Client: How does a binder grip loops that offer mostly hydroxyls, methyl groups and bare backbone? That is the problem at this site on a DUF2190 family protein from Bacillota.

The target sequence is: MLNNPQTSYVQRGESIDFKNNGASDIKSDSVVSLGTRIGISGCDIPVGAVGSVHVIGVYNLPAVNTEAFTVGQAVYWKDNALTATETGAIPAGWVVEAKATAGTRAKVKIG

The starting design, a 72-residue minibinder, is: SIVARLSPKEQDLFNKFMKSFNKELAALGSRRARRAAIEETLSALSELYEETKDPDERLGVLARMQGVRAHQ

A model of the two together, with the target as the first chain:
């Protein structure tokens, strides 16, 4: 007699349905905090509405202009920018293309 | 020097920037690549300076430009 919890397929999972329970509307192509990771809104999501949030992929995101990133480097989201500093920041993913110190954006694999 | 006149915040940004930039340069394999990185960095900092209004922040950008020029 085996008592195995059952599971079922739901979806591919590159995007999820997200309800905006926050205080303000979310604009399309914004970084959305999921607590311990980020997503990217796929559309405008008004307060109280459900919209699509991307959770897997490579995205071009704003980054601090004081830190270089190398391929494979873990980066974090804080103050509307990517940083290598984990403290007080949300894990974002890892860098897929080198970013020069003075650069203002980085390409990051999320998910 | 400019660095000596920086606020604590701008001193911290200067130190982080120079540490990262020096590491970036050390990773480049040729004088041509390092020169290009210096020139591109000075161009980016010049744009940042023109866009920056706060006097303390402007001084910080000037300090970073001076630090990069030291590699020329």
């Amino acid at each position: 007699m085996l008592n195995n919890p059952q599971t079922s397929y739901v979806q591919r999972g590159e995007s999820i349905d997200f309800k905006n329970n926050g205080a303000s509307d979310i604009k399309s192509d914004s970084v959305v905090s999921l607590g311990t990771r980020i997503g990217i809104s796929g559309c405008d999501i008004p307060v109280g509405a459900v919209g699509s949030v991307h959770v897997i992929g490579v995205y071009n995101l704003p980054a601090v202009n004081t830190e270089a990133f190398t391929v494979g480097q873990a980066v974090y989201w804080k103050d509307n920018a990517l940083t290598a500093t984990e403290t007080g920041a949300i894990p974002a993913g890892w860098v897929v293309e080198a970013k020069a110190t003075a650069g203002t954006r980085a390409k990051v694999k999320i998910g | 020097s400019i660095v000596a006149r920086l606020s604590p915040k701008e001193q911290d940004l200067f130190n982080k920037f120079m540490k990262s930039f020096n590491k970036e340069l050390a990773a480049l394999g040729s004088r041509r690549a390092r020169r290009a990185a210096i020139e591109e960095t000075l161009s980016a900092l010049s744009e940042l300076y023109e866009e920056t209004k706060d006097p303390d922040e402007r001084l910080g950008v000037l300090a970073r430009m001076q630090g990069v020029r030291a590699h020329q």

Consultant: Hydrogen bonds there compete with water, and small side chains leave little to bury. The target presents a loop of Asn65, Thr66, Glu67 and Ala68, and another of Ala100, Thr101, Ala102, Gly103 and Thr104. Initially, the binder's first helix meets them through Phe17, Ser20, Phe21 and Glu24. All structures and outcomes here come from computation, with nothing measured experimentally.

Client: The first trial swaps the binder's phenylalanine 17 to leucine and glutamate 24 to phenylalanine. What happens?

Consultant: Computed binding goes down sharply, so the start remains the running best. Phe17 rests against the target's Thr66, Thr101 and Ala102, while Glu24 touches Ala100 and hydrogen-bonds to the side chain and backbone of Thr101. The variant cannot be placed reliably on the target. Losing either the ring at 17 or the carboxylate at 24 could be responsible.

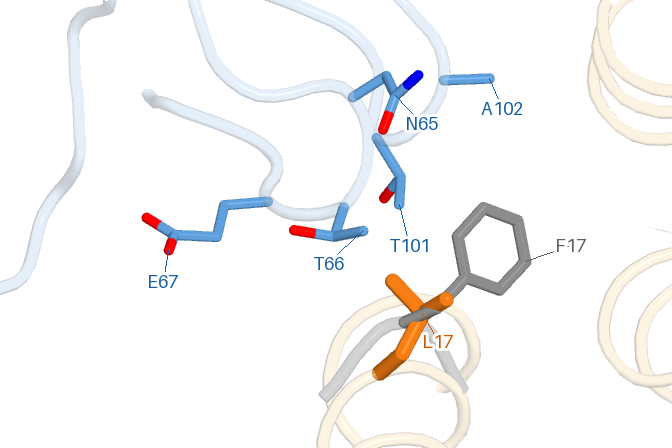
Phenylalanine 17 to leucine, overlaid on the earlier pose near Thr66, Thr101 and Ala102, with the old side chain gray, the new one orange and target residues blue. Each close-up shows one of several predicted models, with close polar atoms joined by dashes; only those that persist from model to model count as bonds in the text.

Client: What about lysine 16 to arginine, in the binder's first helix?

Consultant: The modelled interface deteriorates, and lysine stays. Lys16 only grazes the target's Thr66, whereas arginine forms a salt bridge with Glu67. That pairing may not repay the cost of taking water away from both charges.

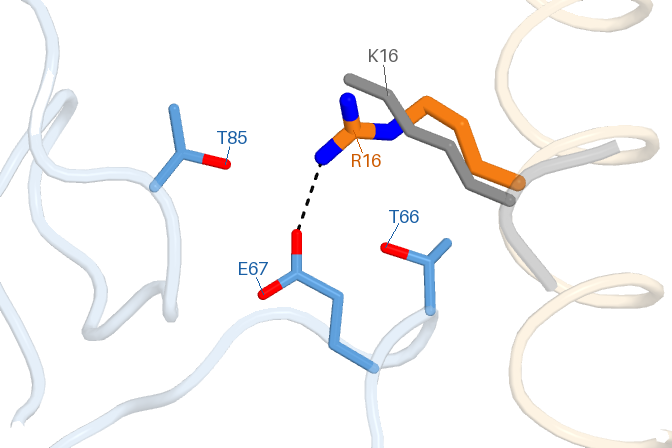
Lysine 16 to arginine, with the target's Thr66, Glu67 and Thr85.

Client: And alanine 44 to aspartate, in the second helix?

Consultant: Computed binding is essentially unchanged, and the swap is set aside. Aspartate sits against the target's Ala102, which alanine hardly reaches, and the binder's Leu45 joins it there. However, the binder's Ser20 and the backbone of Phe21 lose hydrogen bonds to the target's Thr101, so gains and losses may cancel.

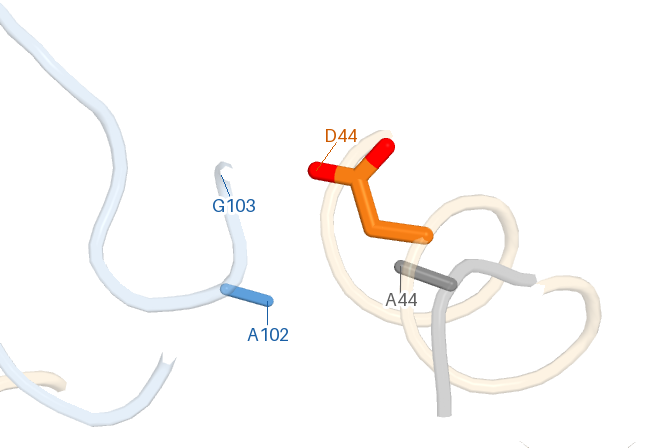
Alanine 44 to aspartate, with the target's Ala102 and Gly103.

Client: Suppose alanine 44 to aspartate comes with leucine 48 to tyrosine, a turn further along.

Consultant: The modelled interface improves, making this the running best. Asp44 lightly touches the target's Ala102 and Gly103, Tyr48 brushes Asn65 just as leucine does, and the binder's Ser20 gains packing against the target's Thr101. Since aspartate alone is neutral, tyrosine seems to matter, by itself or in partnership, though its faint contact doesn't show why.

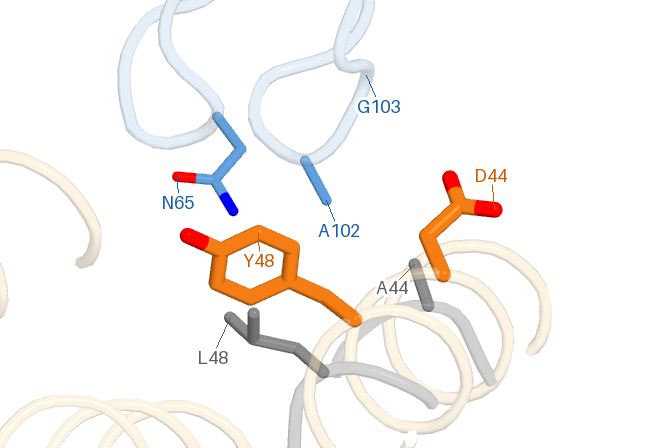
Alanine 44 to aspartate and leucine 48 to tyrosine, with the target's Asn65, Ala102 and Gly103.

Client: On that design, what comes of phenylalanine 17 to tryptophan with phenylalanine 21 to tyrosine?

Consultant: Computed binding goes down a long way, and both phenylalanines stay. Trp17 keeps the old ring's partners and adds a hydrogen bond to the backbone of the target's Asn65, while the ring at 21 moves from Thr101 to Ala102. Other contacts appear too, but the binder's Ser20 loses its bond to the backbone of the target's Ala68. The larger rings may displace the helix.

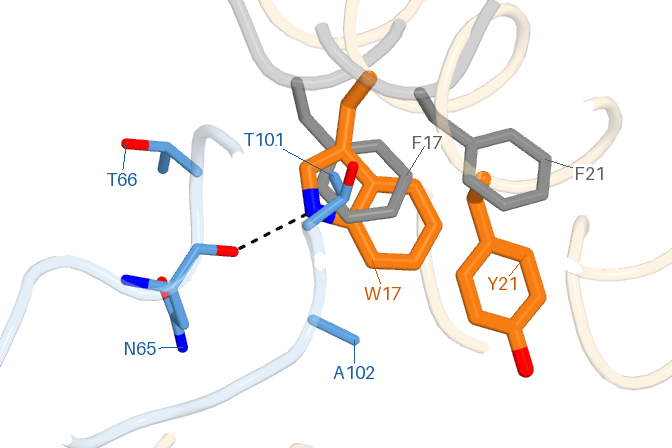
Phenylalanine 17 to tryptophan and phenylalanine 21 to tyrosine, with the target's Asn65, Thr66, Thr101 and Ala102.

Client: The next trial pairs threonine 41 to serine, in the second helix, with arginine 64 to glutamine, in the third.

Consultant: Computed binding goes up, and both swaps enter the running best. Serine, like threonine, only skims the target's Ala102. Gln64 hydrogen-bonds to the target's Asn65, where arginine merely brushes Asn65 and Thr66. Amides pair well because each can donate and accept, but the credit cannot be divided between the swaps. The binder's Lys16, Asp44 and Tyr48 also settle against the target, while Phe17 loses packing with the target's Thr66, and Phe21 with Thr101.

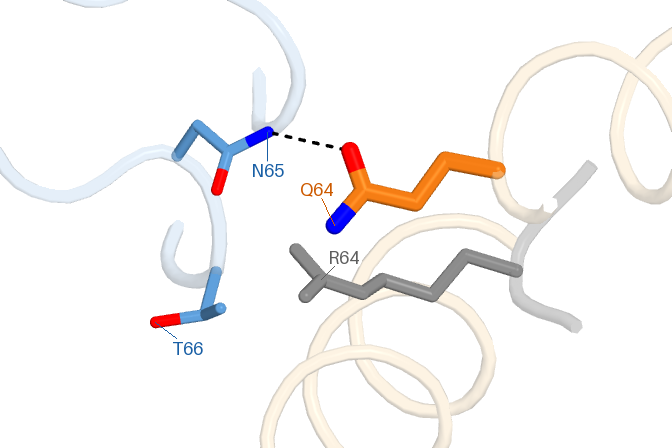
Arginine 64 to glutamine, with the target's Asn65 and Thr66.

Client: Back in the first helix, how do leucine 13 to histidine and lysine 16 to tyrosine fare?

Consultant: The modelled interface deteriorates badly, so neither is kept. Both positions still lie against the target's Thr66, and they add hydrogen bonds, histidine to Asn65 and tyrosine to Glu67. Meanwhile the binder's Ser20 gives up its bonds to the target's Thr101 and Ala68 backbone for one to the Thr66 backbone. The new bonds may come at the price of a poorer seating.

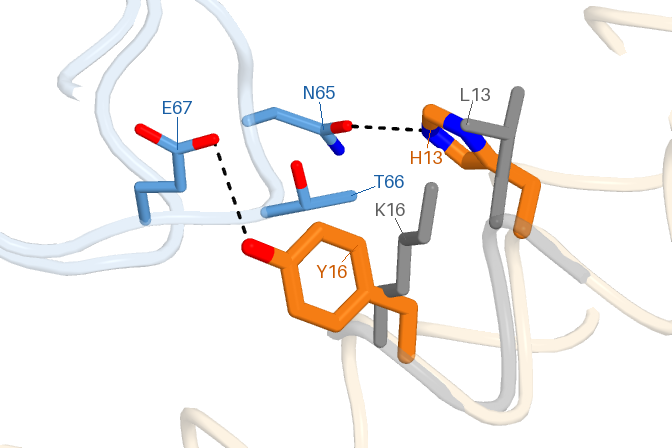
Leucine 13 to histidine and lysine 16 to tyrosine, with the target's Asn65, Thr66 and Glu67.

Client: And leucine 13 to phenylalanine alone?

Consultant: Computed binding goes down steeply, and leucine stays. Either side chain rests on the target's Thr66, so the contacts don't explain the drop. A rigid ring may fit poorly here, which would agree with the histidine trial.

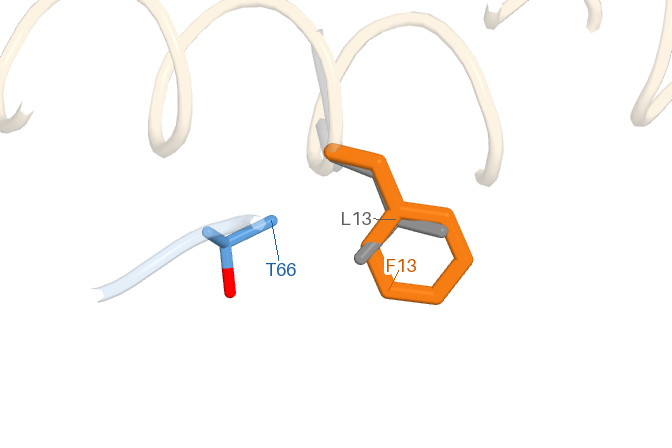
Leucine 13 to phenylalanine, with the target's Thr66.

Client: What does alanine 37 to phenylalanine do, in the second helix?

Consultant: It improves the modelled interface and joins the running best. Alanine has no lasting contact with the target, while the ring just reaches Ala100. The binder's Glu24 also gains packing against the target's Ala68. The ring may shelter the edge of the site or steady its neighbours, though so light a touch leaves the reason uncertain.

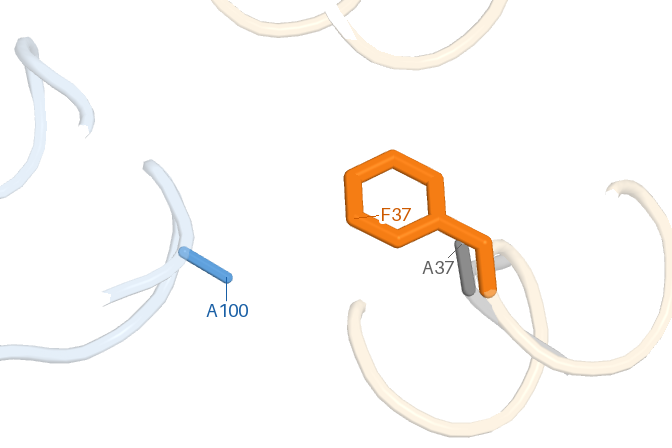
Alanine 37 to phenylalanine, with the target's Ala100.

Client: How about serine 41 to glutamine together with tyrosine 48 to leucine?

Consultant: With that pair computed binding goes down, and the running best stands. Glutamine lies against the target's Ala102 and hydrogen-bonds to its backbone, much more than serine does. Leucine keeps tyrosine's contacts with the target's Asn65 and Thr104. No lost contact accounts for the result, and either swap could be the cause.

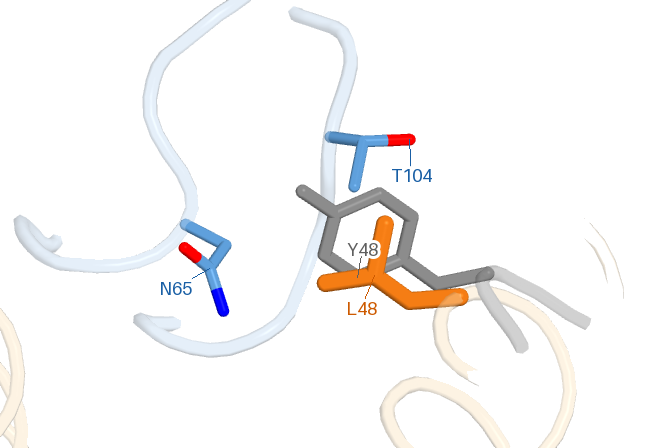
Tyrosine 48 to leucine, with the target's Asn65 and Thr104.

Client: What if the only swap is tyrosine 48 to threonine?

Consultant: The modelled interface deteriorates severely, so tyrosine is retained. Its packing against the target's Asn65 and Thr104 gives way to glancing contacts with those residues and Ala102, and the binder's Asp44 comes off the target's Gly103. Threonine is probably too short to span the loops, and it is also less comfortable in a helix.

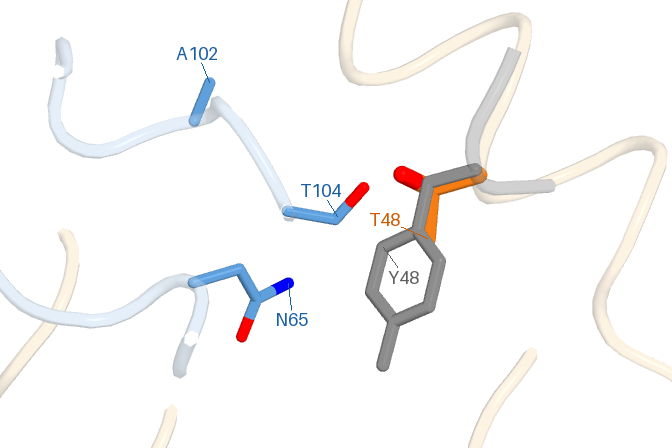
Tyrosine 48 to threonine, with the target's Asn65, Ala102 and Thr104.

Client: And serine 41 to valine?

Consultant: Computed binding goes down heavily, and serine stays. Valine makes fuller contact with the target's Ala102, but the binder's Asp44 again loses the target's Gly103. Branching next to the backbone may crowd this close approach. Threonine branches in the same way, and its earlier removal accompanies a gain.

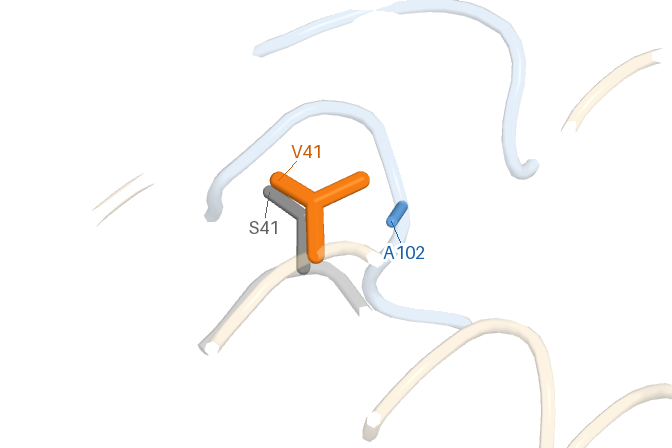
Serine 41 to valine, with the target's Ala102.

Client: Another trial in the second helix combines tyrosine 48 to asparagine and glutamate 51 to serine.

Consultant: The modelled interface deteriorates, and both are dropped. Asparagine only grazes the target's Asn65 and Thr104, and serine loses glutamate's faint touch on Thr104. This fits a need for reach at 48, although the swap at 51 clouds the comparison.

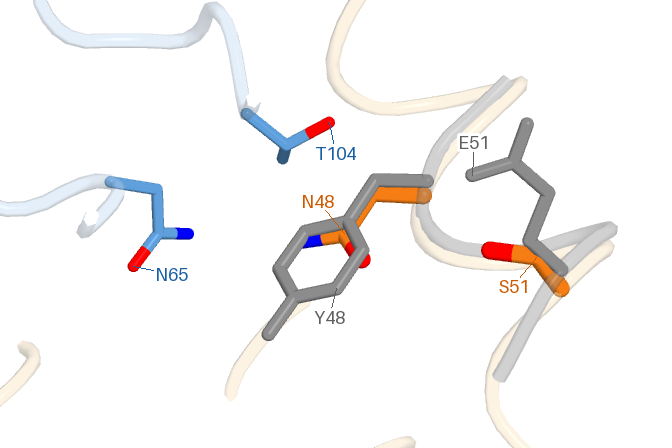
Tyrosine 48 to asparagine and glutamate 51 to serine, with the target's Asn65 and Thr104.

Client: What follows from leucine 13 to proline?

Consultant: Computed binding holds about level, and the running best keeps leucine. Proline scarcely reaches the target's Thr66, but the binder's Lys16 gains packing and a salt bridge with the target's Glu67, perhaps in compensation. Proline usually strains a helix, so this tolerance is notable, and it suggests that leucine's packing is replaceable.

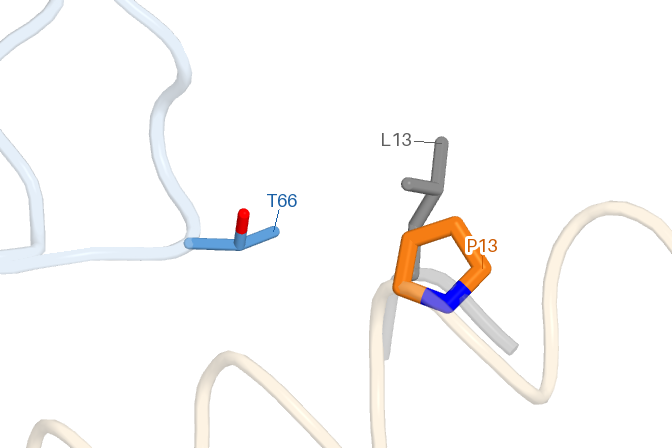
Leucine 13 to proline, with the target's Thr66.

Client: And phenylalanine 17 to isoleucine?

Consultant: The modelled interface deteriorates drastically, and the swap is discarded. In the running best, Phe17 lies across the target's Asn65, Thr101 and Ala102, while isoleucine yields no dependable bound arrangement. Hydrophobicity alone seems insufficient. A flat ring of this size probably fits between the loops, consistent with the leucine and tryptophan variants.

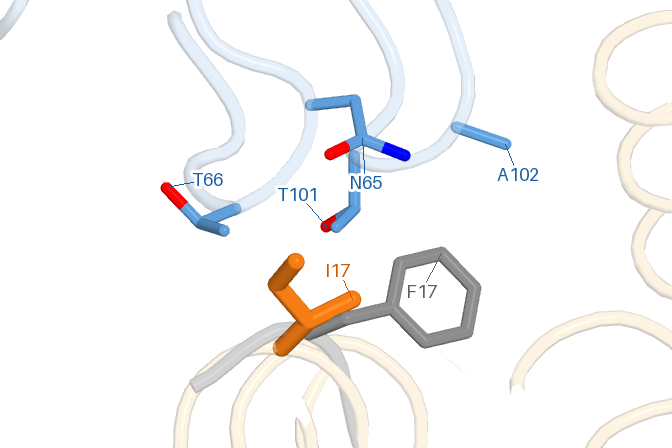
Phenylalanine 17 to isoleucine, overlaid on the earlier pose, with the target's Asn65, Thr66, Thr101 and Ala102.

Client: What about serine 20 to threonine, a turn along that helix?

Consultant: Computed binding goes down, so serine remains. It touches and hydrogen-bonds to the target's Thr101. Threonine contacts Thr66, Glu67 and Thr101 but bonds to the Thr66 backbone instead. The added methyl may steer the hydroxyl away from its better partner.

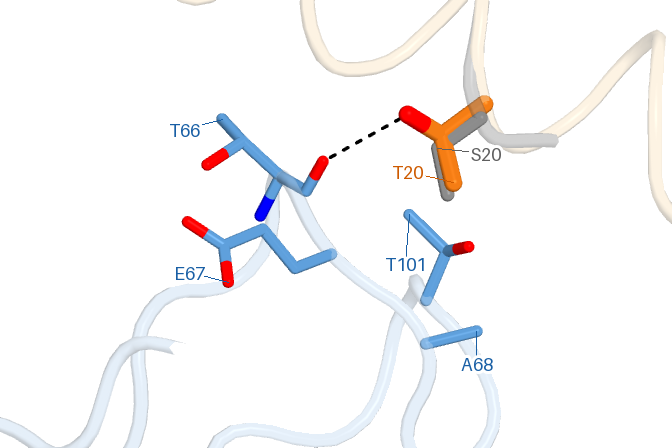
Serine 20 to threonine, with the target's Thr66, Glu67, Ala68 and Thr101.

Client: Which design is best overall?

Consultant: The one carrying alanine 37 to phenylalanine, threonine 41 to serine, alanine 44 to aspartate, leucine 48 to tyrosine and arginine 64 to glutamine. Its computed binding is far above the start's, and its interface is predicted with confidence.

Its sequence is: SIVARLSPKEQDLFNKFMKSFNKELAALGSRRARRAFIEESLSDLSEYYEETKDPDERLGVLAQMQGVRAHQ

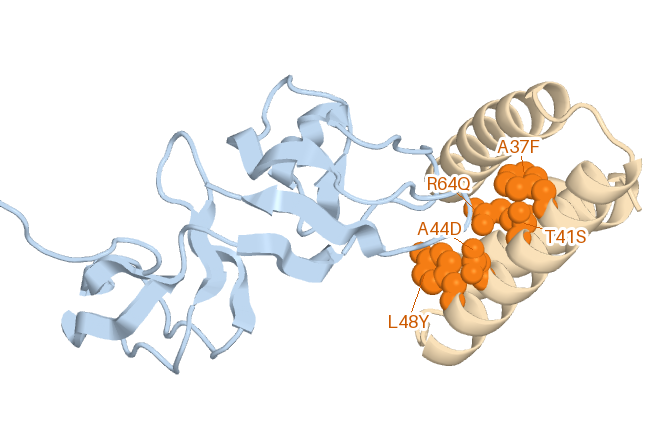
The whole final complex, with the target pale blue, the binder pale orange and side chains that differ from the start as orange spheres.

Client: So what does this target want from a binder?

Consultant: The predictions favor side chains that bridge its loops: phenylalanine at binder position 17, across the target's Asn65, Thr101 and Ala102, and tyrosine at 48, across Asn65 and Thr104. Around those they favor polar partners, with the small hydroxyl of Ser20 and the carboxylate of Glu24 bonding to the target's Thr101, and the amide of Gln64 to Asn65, though Glu24 and Gln64 are never varied alone. The binder's Leu13 and Lys16 cover the target's Thr66, its Asp44 and Leu45 cover Ala102, and a ring is favored at 37, near Ala100.

They disfavor rings at 13, arginine at 16, aliphatic side chains at 17, threonine at 20, valine at 41 and short side chains at 48. Extra hydrogen bonds and salt bridges often accompany lower computed binding here, so the predictions favor additions that preserve the fit across both loops.